Engineer: The target is a DUF4298 domain-containing protein from Chloroflexota, possibly just one domain of it.

Target sequence: MLKVQIKEEYADILDPLQESVDEALHRYALEKVQTRILELEQRAQDWEERYGCSYDLFAYRTATDEEYVKQLDASAATQQWEGDLISWEFDTEALREWRRHLQKLLIK

Starting binder sequence: MSIKERLKRRVDRMIEANPFFEDVRRDFERIFERYDDARDVYEALQRLIRDERDSSDDRDERRRFEILARQVAAIYARLLRQ

Predicted complex (target, then binder):
């Protein structure tokens, strides 16, 4: 359990204090998690529009399909695909993590 | 083109587009210069990436290096199949 100091002026307003603080933190944490998820979902959508497929399929094709890689290398629109793969994988894993945070907040 | 040269080309492209990895660019260049054998280069790259990951307190930075390690491994495995 963590301890934090709270300004005394809140004790007169937030009664009972412990329950009020717990509710406020839960509400704020939920808002932050939802905002982050929306940002990551938008980036994931942008990647899918750029490459025309899901991340999982993109990662599979680029790892296994030489002709697909040649096509990506040949187009100015996609020749940066190796750098984009790093960024897309980061966004995908971050989204998965933040969705797990949301799930935990909704259960508790 | 040798496996080492193919590896360098792909790794360079991967890093070039990602400013997050600029600080390791010179270390990568030194590794490619130091070792002639692709396996030695690969193992040295993975050690460097692991060391950078483990020295970082930033969750996002650690995740970026974890991803880099996996993608370098995927590149190397692909090149060995050719």
């Amino acid at each position: 359990m963590l301890k934090v100091q709270i300004k005394e002026e809140y004790a007169d307003i937030l009664d009972p204090l412990q329950e009020s603080v717990d509710e406020a933190l839960h509400r704020y944490a939920l808002e932050k998690v939802q905002t982050r998820i929306l940002e990551l979902e938008q980036r994931a959508q942008d990647w899918e529009e750029r490459y025309g497929c899901s991340y999982d399929l993109f990662a599979y094709r680029t790892a296994t399909d030489e002709e697909y890689v040649k096509q990506l290398d040949a187009s100015a629109a996609t020749q940066q695909w190796e750098g984009d793969l790093i960024s897309w994988e980061f966004d995908t894993e971050a989204l998965r993590e933040w969705r797990r945070h949301l799930q935990k907040l909704l259960i508790k | 083109m040798s496996i080492k040269e193919r590896l360098k080309r792909r790794v360079d492209r991967m890093i070039e587009a990602n400013p997050f990895f600029e600080d390791v660019r010179r270390d990568f260049e030194r590794i490619f210069e130091r070792y002639d054998d692709a396996r030695d280069v690969y193992e040295a790259l993975q050690r460097l990436i692991r060391d950078e990951r483990d020295s970082s307190d930033d969750r996002d930075e650690r995740r970026r290096f974890e991803i880099l390690a996996r993608q370098v491994a995927a590149i190397y495995a692909r090149l060995l199949r050719q």

Analyst: All the structures and binding effects we discuss are computed predictions, not measurements.

Engineer: Is R70K predicted to make this binder stickier to the target?

Analyst: Yes, stickier in the prediction, so it becomes the baseline. In binder helix 4, Arg70 forms salt bridges with the target's Glu89 and Glu93, while Lys70 pairs only with Glu89. The binder also loses Ile67's contact with target Glu93 and Arg81's hydrogen bond to the target's Ala63 backbone. Lysine keeps a positive charge beside an acidic patch, but these contacts don't explain the gain.

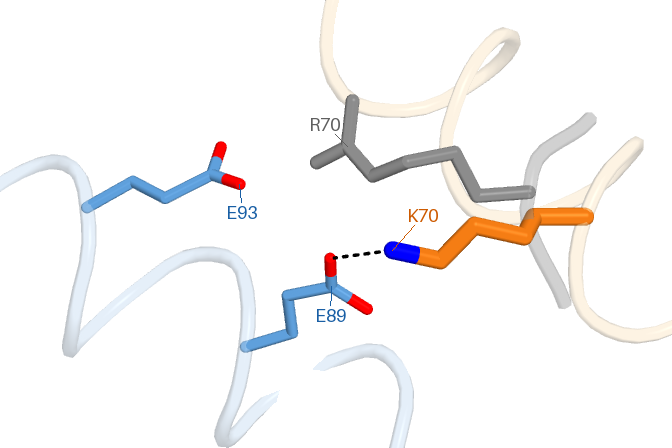
R70K beside target Glu89 and Glu93, with the old side chain in gray, the new one in orange and target residues in blue. Dashes in these pictures mark polar contacts in a single prediction; the discussion ignores those that don't recur across predictions.

Engineer: With Lys70 in place, will I67L let the modelled binder engage the target more strongly?

Analyst: Yes, more strongly in the model, and Leu67 joins the baseline. Ile67, in helix 4, rests against target Ile86, Glu89 and Phe90. Leucine keeps Glu89 and Phe90 but gives up Ile86, while binder Gln71 gains contact with target Glu82. Leucine is similarly hydrophobic but branches farther from the backbone, which may suit both the helix and the surface around Phe90.

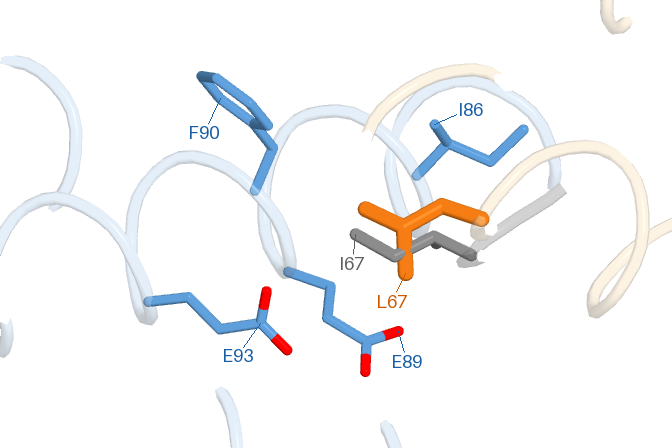
I67L with target Ile86, Glu89, Phe90 and Glu93.

Engineer: Is R78Y a predicted upgrade over the baseline for binding?

Analyst: No, it's a large predicted downgrade, so Arg78 stays. From helix 4, that arginine lies against target Trp81 and forms a salt bridge with Glu82. With tyrosine, no reliable bound arrangement emerges. An aromatic ring could sit against tryptophan, but it probably cannot replace arginine's positive charge and flexible reach.

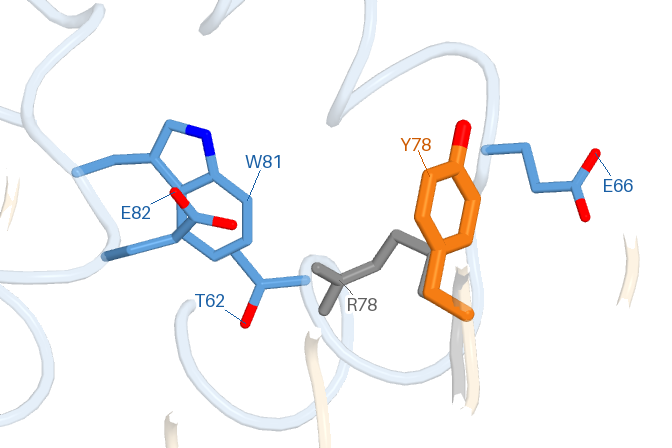
R78Y, with the variant laid onto the earlier design's pose, near target Thr62, Glu66, Trp81 and Glu82.

Engineer: Does R30D make the binder stickier in the prediction?

Analyst: No, it's predicted to be about equally sticky, and the baseline stands. Neither arginine nor aspartate at this helix 2 position makes lasting contact with the target, which probably explains why even a charge reversal matters so little.

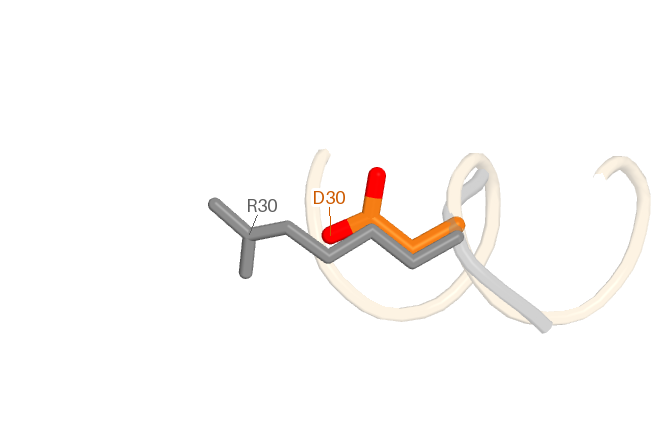
R30D, with no target residue close enough to be drawn.

Engineer: Should we expect S55G to let it engage the target more strongly?

Analyst: No, the expected binding is about as strong, so Ser55 remains. It sits in binder helix 3, away from the interface, and glycine makes no steady contact either. Glycine can loosen a helix, but no clear cost shows here.

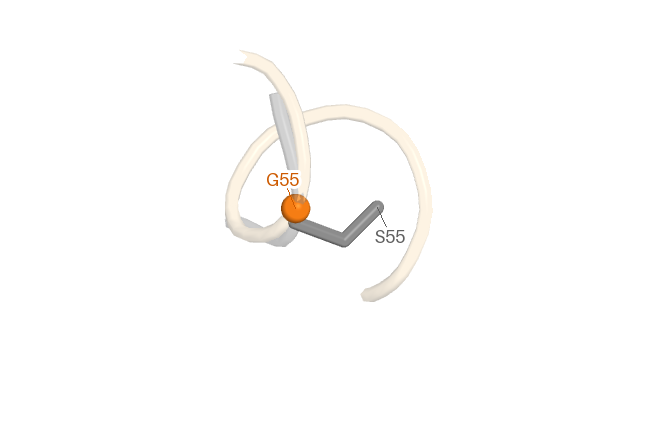
S55G, with no target residue near enough to appear.

Engineer: Is R64L an upgrade in computed binding?

Analyst: No, it computes as a sideways move and isn't kept. Arg64 in helix 4 leans on target Phe90, and so does leucine, suggesting that either hydrocarbon surface serves against the ring. Elsewhere, binder Ala17 takes up contact with target Gly83 as binder Asn18 loses it. The binder's Arg63 gains a salt bridge to target Glu89, and its Leu67 reaches target Ile86.

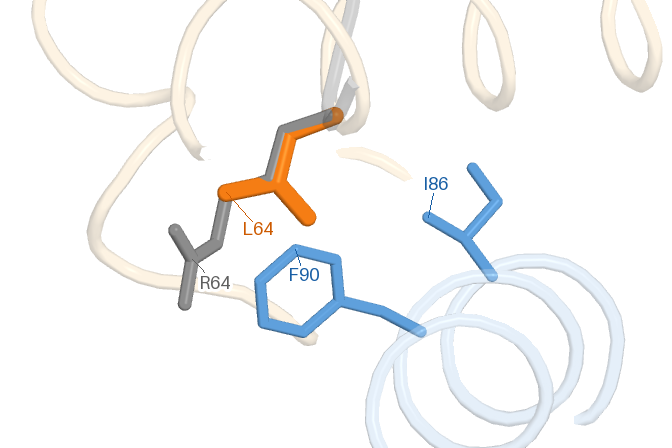
R64L beside target Ile86 and Phe90.

Engineer: Would K4Q make the modelled binder stickier?

Analyst: No, about equally sticky in the model, so we keep Lys4. Near the start of helix 1, neither it nor glutamine holds a contact with the target, so its charge appears dispensable.

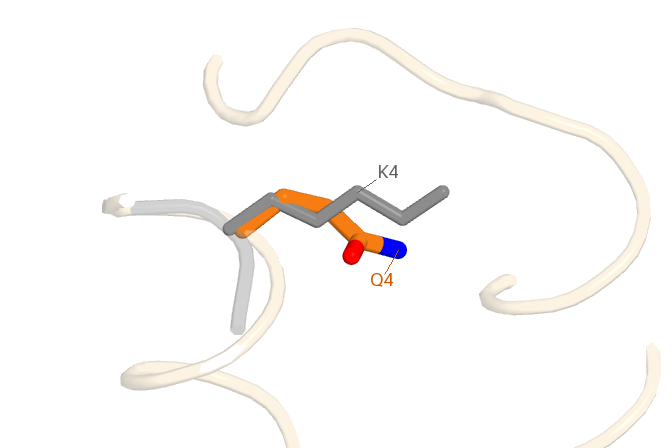
K4Q, with no target residue within drawing range.

Engineer: Will R10G let it engage the target more strongly, according to the prediction?

Analyst: No, predicted engagement is far weaker, and Arg10 stays. This helix 1 arginine forms salt bridges with target Asp73 and Glu82 and also lies against Glu82. The glycine variant has no dependable docking position. Removing the side chain probably takes away a charged anchor, and glycine may also destabilize the helix.

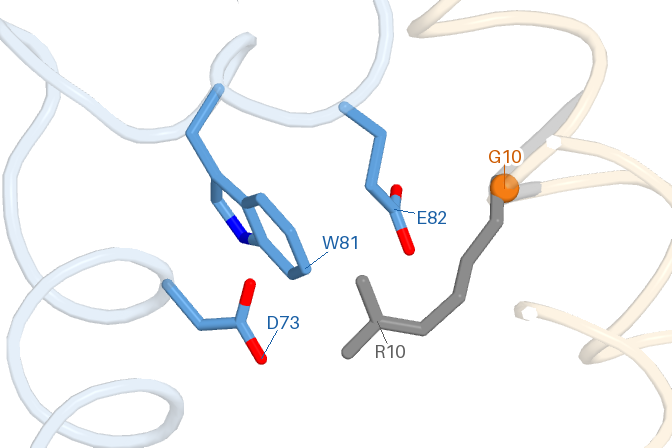
R10G, with the variant superimposed on the earlier design's pose, near target Asp73, Trp81 and Glu82.

Engineer: Is I75S an upgrade over the baseline for predicted binding?

Analyst: Yes, it's a predicted upgrade, and Ser75 is carried forward with Lys70 and Leu67. In helix 4, Ile75 presses a nonpolar side chain against target Glu82. Serine hydrogen-bonds to that glutamate instead, and binder Gln71 now does too. Binder Ala17 gains contact with target Gly83, while binder Asn18 stops packing there and binder Arg13 loses its salt bridge to target Asp73. A small hydroxyl group plausibly suits the carboxylate better than a bulky hydrocarbon does.

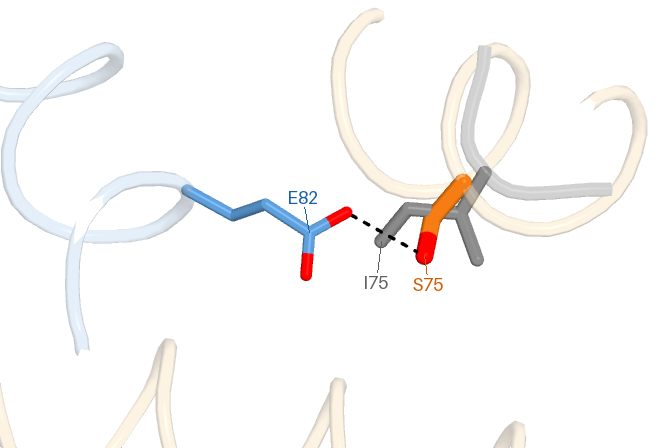
I75S beside target Glu82.

Engineer: Is R81K expected to make this new baseline stickier?

Analyst: No, expect it to be about equally sticky, so Arg81 remains. At the end of helix 4, it forms a salt bridge with target Glu66, whereas lysine finds no steady partner. That peripheral pairing seems to contribute little.

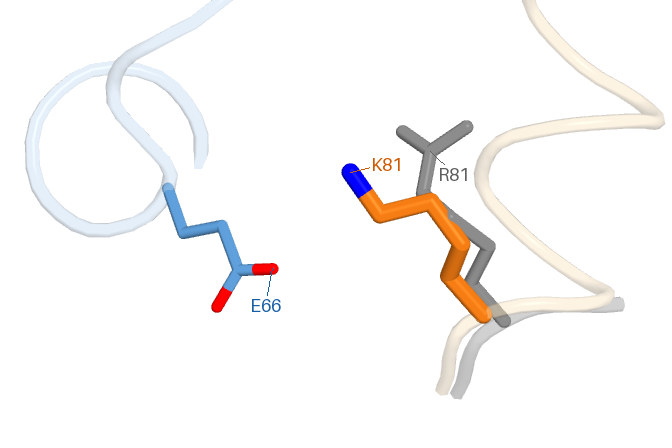
R81K near target Glu66.

Engineer: Will R59E give stronger engagement in the model?

Analyst: No, modelled engagement is about as strong, and the baseline is unchanged. Arg59, at the other end of helix 4, forms a salt bridge with target Glu97. Glutamate loses it and makes no lasting contact. An exposed side chain at the rim can probably turn toward water and avoid repulsion.

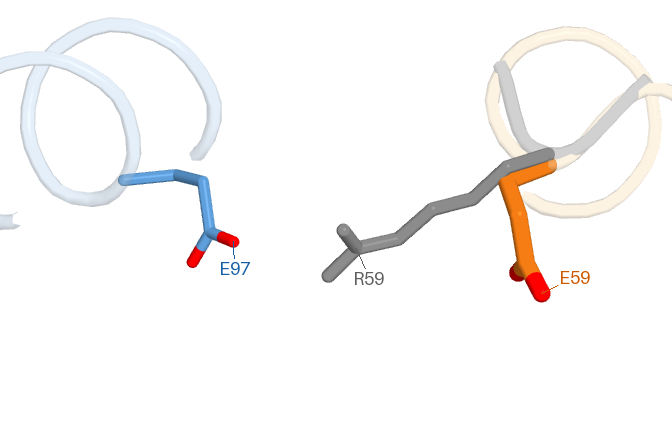
R59E near target Glu97.

Engineer: Is A17L a predicted upgrade for binding?

Analyst: No, it's a steep predicted downgrade, so Ala17 stays. Alanine in helix 1 nestles against target Gln80 and Gly83. With leucine, the pose shifts: residue 17 touches target Glu39 and makes a backbone hydrogen bond with Trp98. Binder Met14 loses target Gly83 and Ile86, and binder Asn18 loses its hydrogen bond to the Gly83 backbone. Leucine's branched shape may fit poorly at the original site.

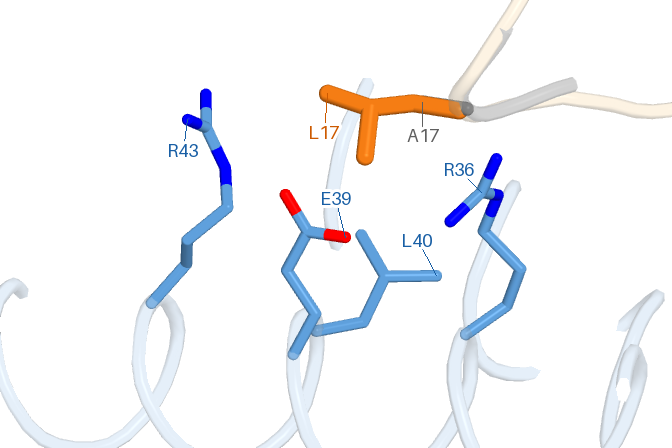
A17L, with the old binder laid onto the new pose, near target Arg36, Glu39, Leu40 and Arg43.

Engineer: Does R13E make the binder stickier in the model?

Analyst: No, it's modelled as much less sticky, and Arg13 is retained. In the baseline, this helix 1 residue lies against target Gln79 and hydrogen-bonds to it. The glutamate variant settles into no trustworthy pose. Glutamate cannot donate hydrogen bonds as arginine does, and nearby acids such as target Glu82 probably repel it.

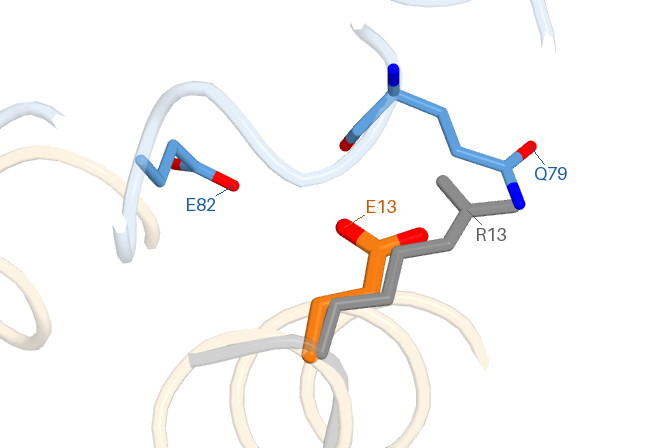
R13E, with the variant placed on the earlier design's pose, near target Gln79 and Glu82.

Engineer: Will S75Q strengthen predicted engagement with the target?

Analyst: No, it's predicted to engage far less strongly, so Ser75 stays. Glutamine touches target Glu82 without serine's hydrogen bond, and binder Gln71 loses its hydrogen bond to Glu82 too. Binder Arg13 regains target Asp73 and binder Asn18 packs against target Gly83 again, much as with isoleucine here. Polarity alone seems insufficient: serine's small size may be what lets those hydrogen bonds to Glu82 form.

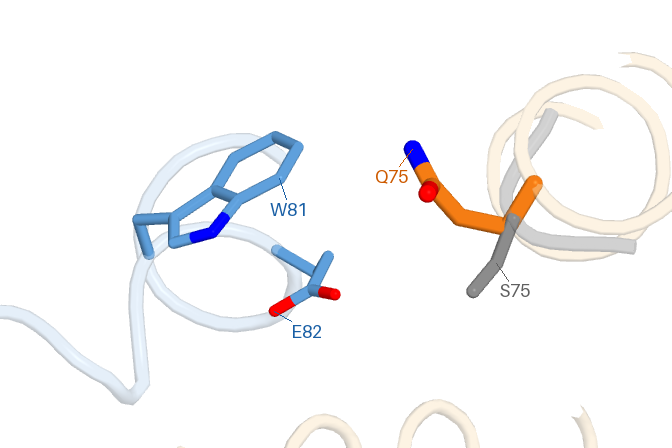
S75Q beside target Trp81 and Glu82.

Engineer: Does R10Q compute as an upgrade over the baseline?

Analyst: No, it's a major downgrade in computed binding, and we keep Arg10. Glutamine still touches target Glu82, but the salt bridges to Asp73 and Glu82 vanish, along with binder Gln71's hydrogen bond to Glu82. Since neither glycine nor this longer, helix-friendly residue can stand in, arginine's charged tip is probably what matters.

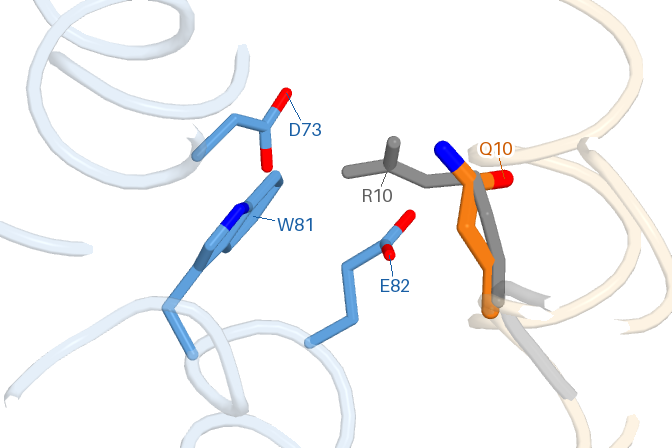
R10Q with target Asp73, Trp81 and Glu82.

Engineer: Is A17K predicted to make it stickier?

Analyst: No, about equally sticky by prediction, so Ala17 remains. Lysine gives up alanine's contacts with target Gln80 and Gly83 and finds no steady replacement, while binder Leu68 gains target Ile86. The binder's Met14 and Asn18 lose the same contacts as with leucine, so neither those losses nor size alone explains the leucine result. Flexible, charged lysine may escape into water more easily, but the contacts don't settle it.

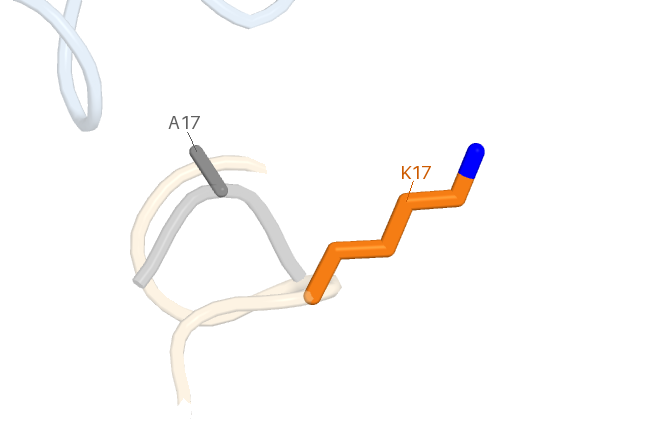
A17K, with the old binder laid onto the new pose and no target residue close enough to be drawn.

Engineer: Will M14R let the modelled binder engage more strongly?

Analyst: No, far less strongly in the model, so Met14 stays. From helix 1, it fits against target Glu82, Gly83 and Ile86. With arginine, the binder has no convincing placement. Despite the acids nearby, this spot probably needs a nonpolar side chain, since burying a charge against glycine and isoleucine is costly.

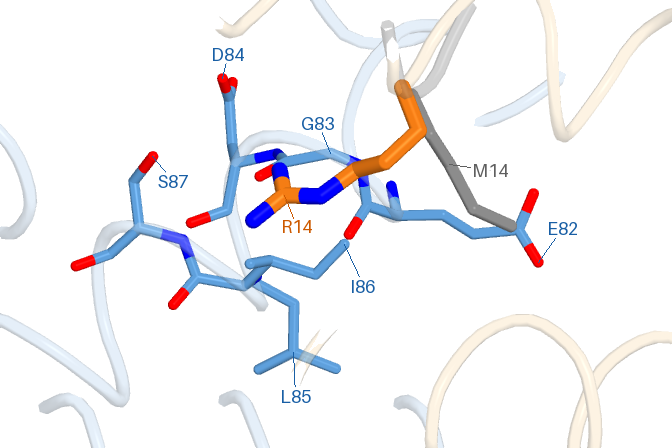
M14R, with the variant laid onto the earlier design's pose, near target Glu82, Gly83, Asp84, Leu85, Ile86 and Ser87.

Engineer: Which design comes out best overall?

Analyst: The one carrying R70K, I67L and I75S. It is predicted to bind far better than the starting design, and its modelled interface is confident.

Final binder sequence: MSIKERLKRRVDRMIEANPFFEDVRRDFERIFERYDDARDVYEALQRLIRDERDSSDDRDERRRFELLAKQVAASYARLLRQ

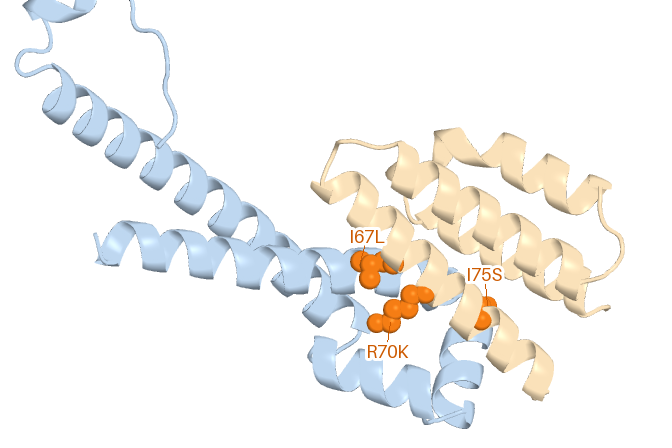
The whole final complex, with the target in pale blue, the binder in pale orange and side chains that differ from the start as orange spheres.

Engineer: What does this target want from a binder?

Analyst: The predictions favor positive charges and hydrogen-bond donors around target Glu82, next to a nonpolar patch, all presented by binder helices 1 and 4. Binder Arg10 pairs with target Asp73 and Glu82, and binder Arg78 meets Glu82 and Trp81. The binder's small Ser75 and its Gln71 hydrogen-bond to Glu82, while its Arg13 bonds to target Gln79.

Along the target's Gly83, Ile86 and Phe90, the predictions favor nonpolar packing from binder Met14 and Leu67, with binder Lys70 pairing with the adjacent target Glu89. Binder positions 4, 30, 55, 59, 64 and 81 tolerate the replacements tried, with no clear predicted gain. On the binder, the predictions argue against removing the charge at 10, reversing it at 13, or placing arginine at 14, leucine at 17, a bulky residue at 75 or tyrosine at 78.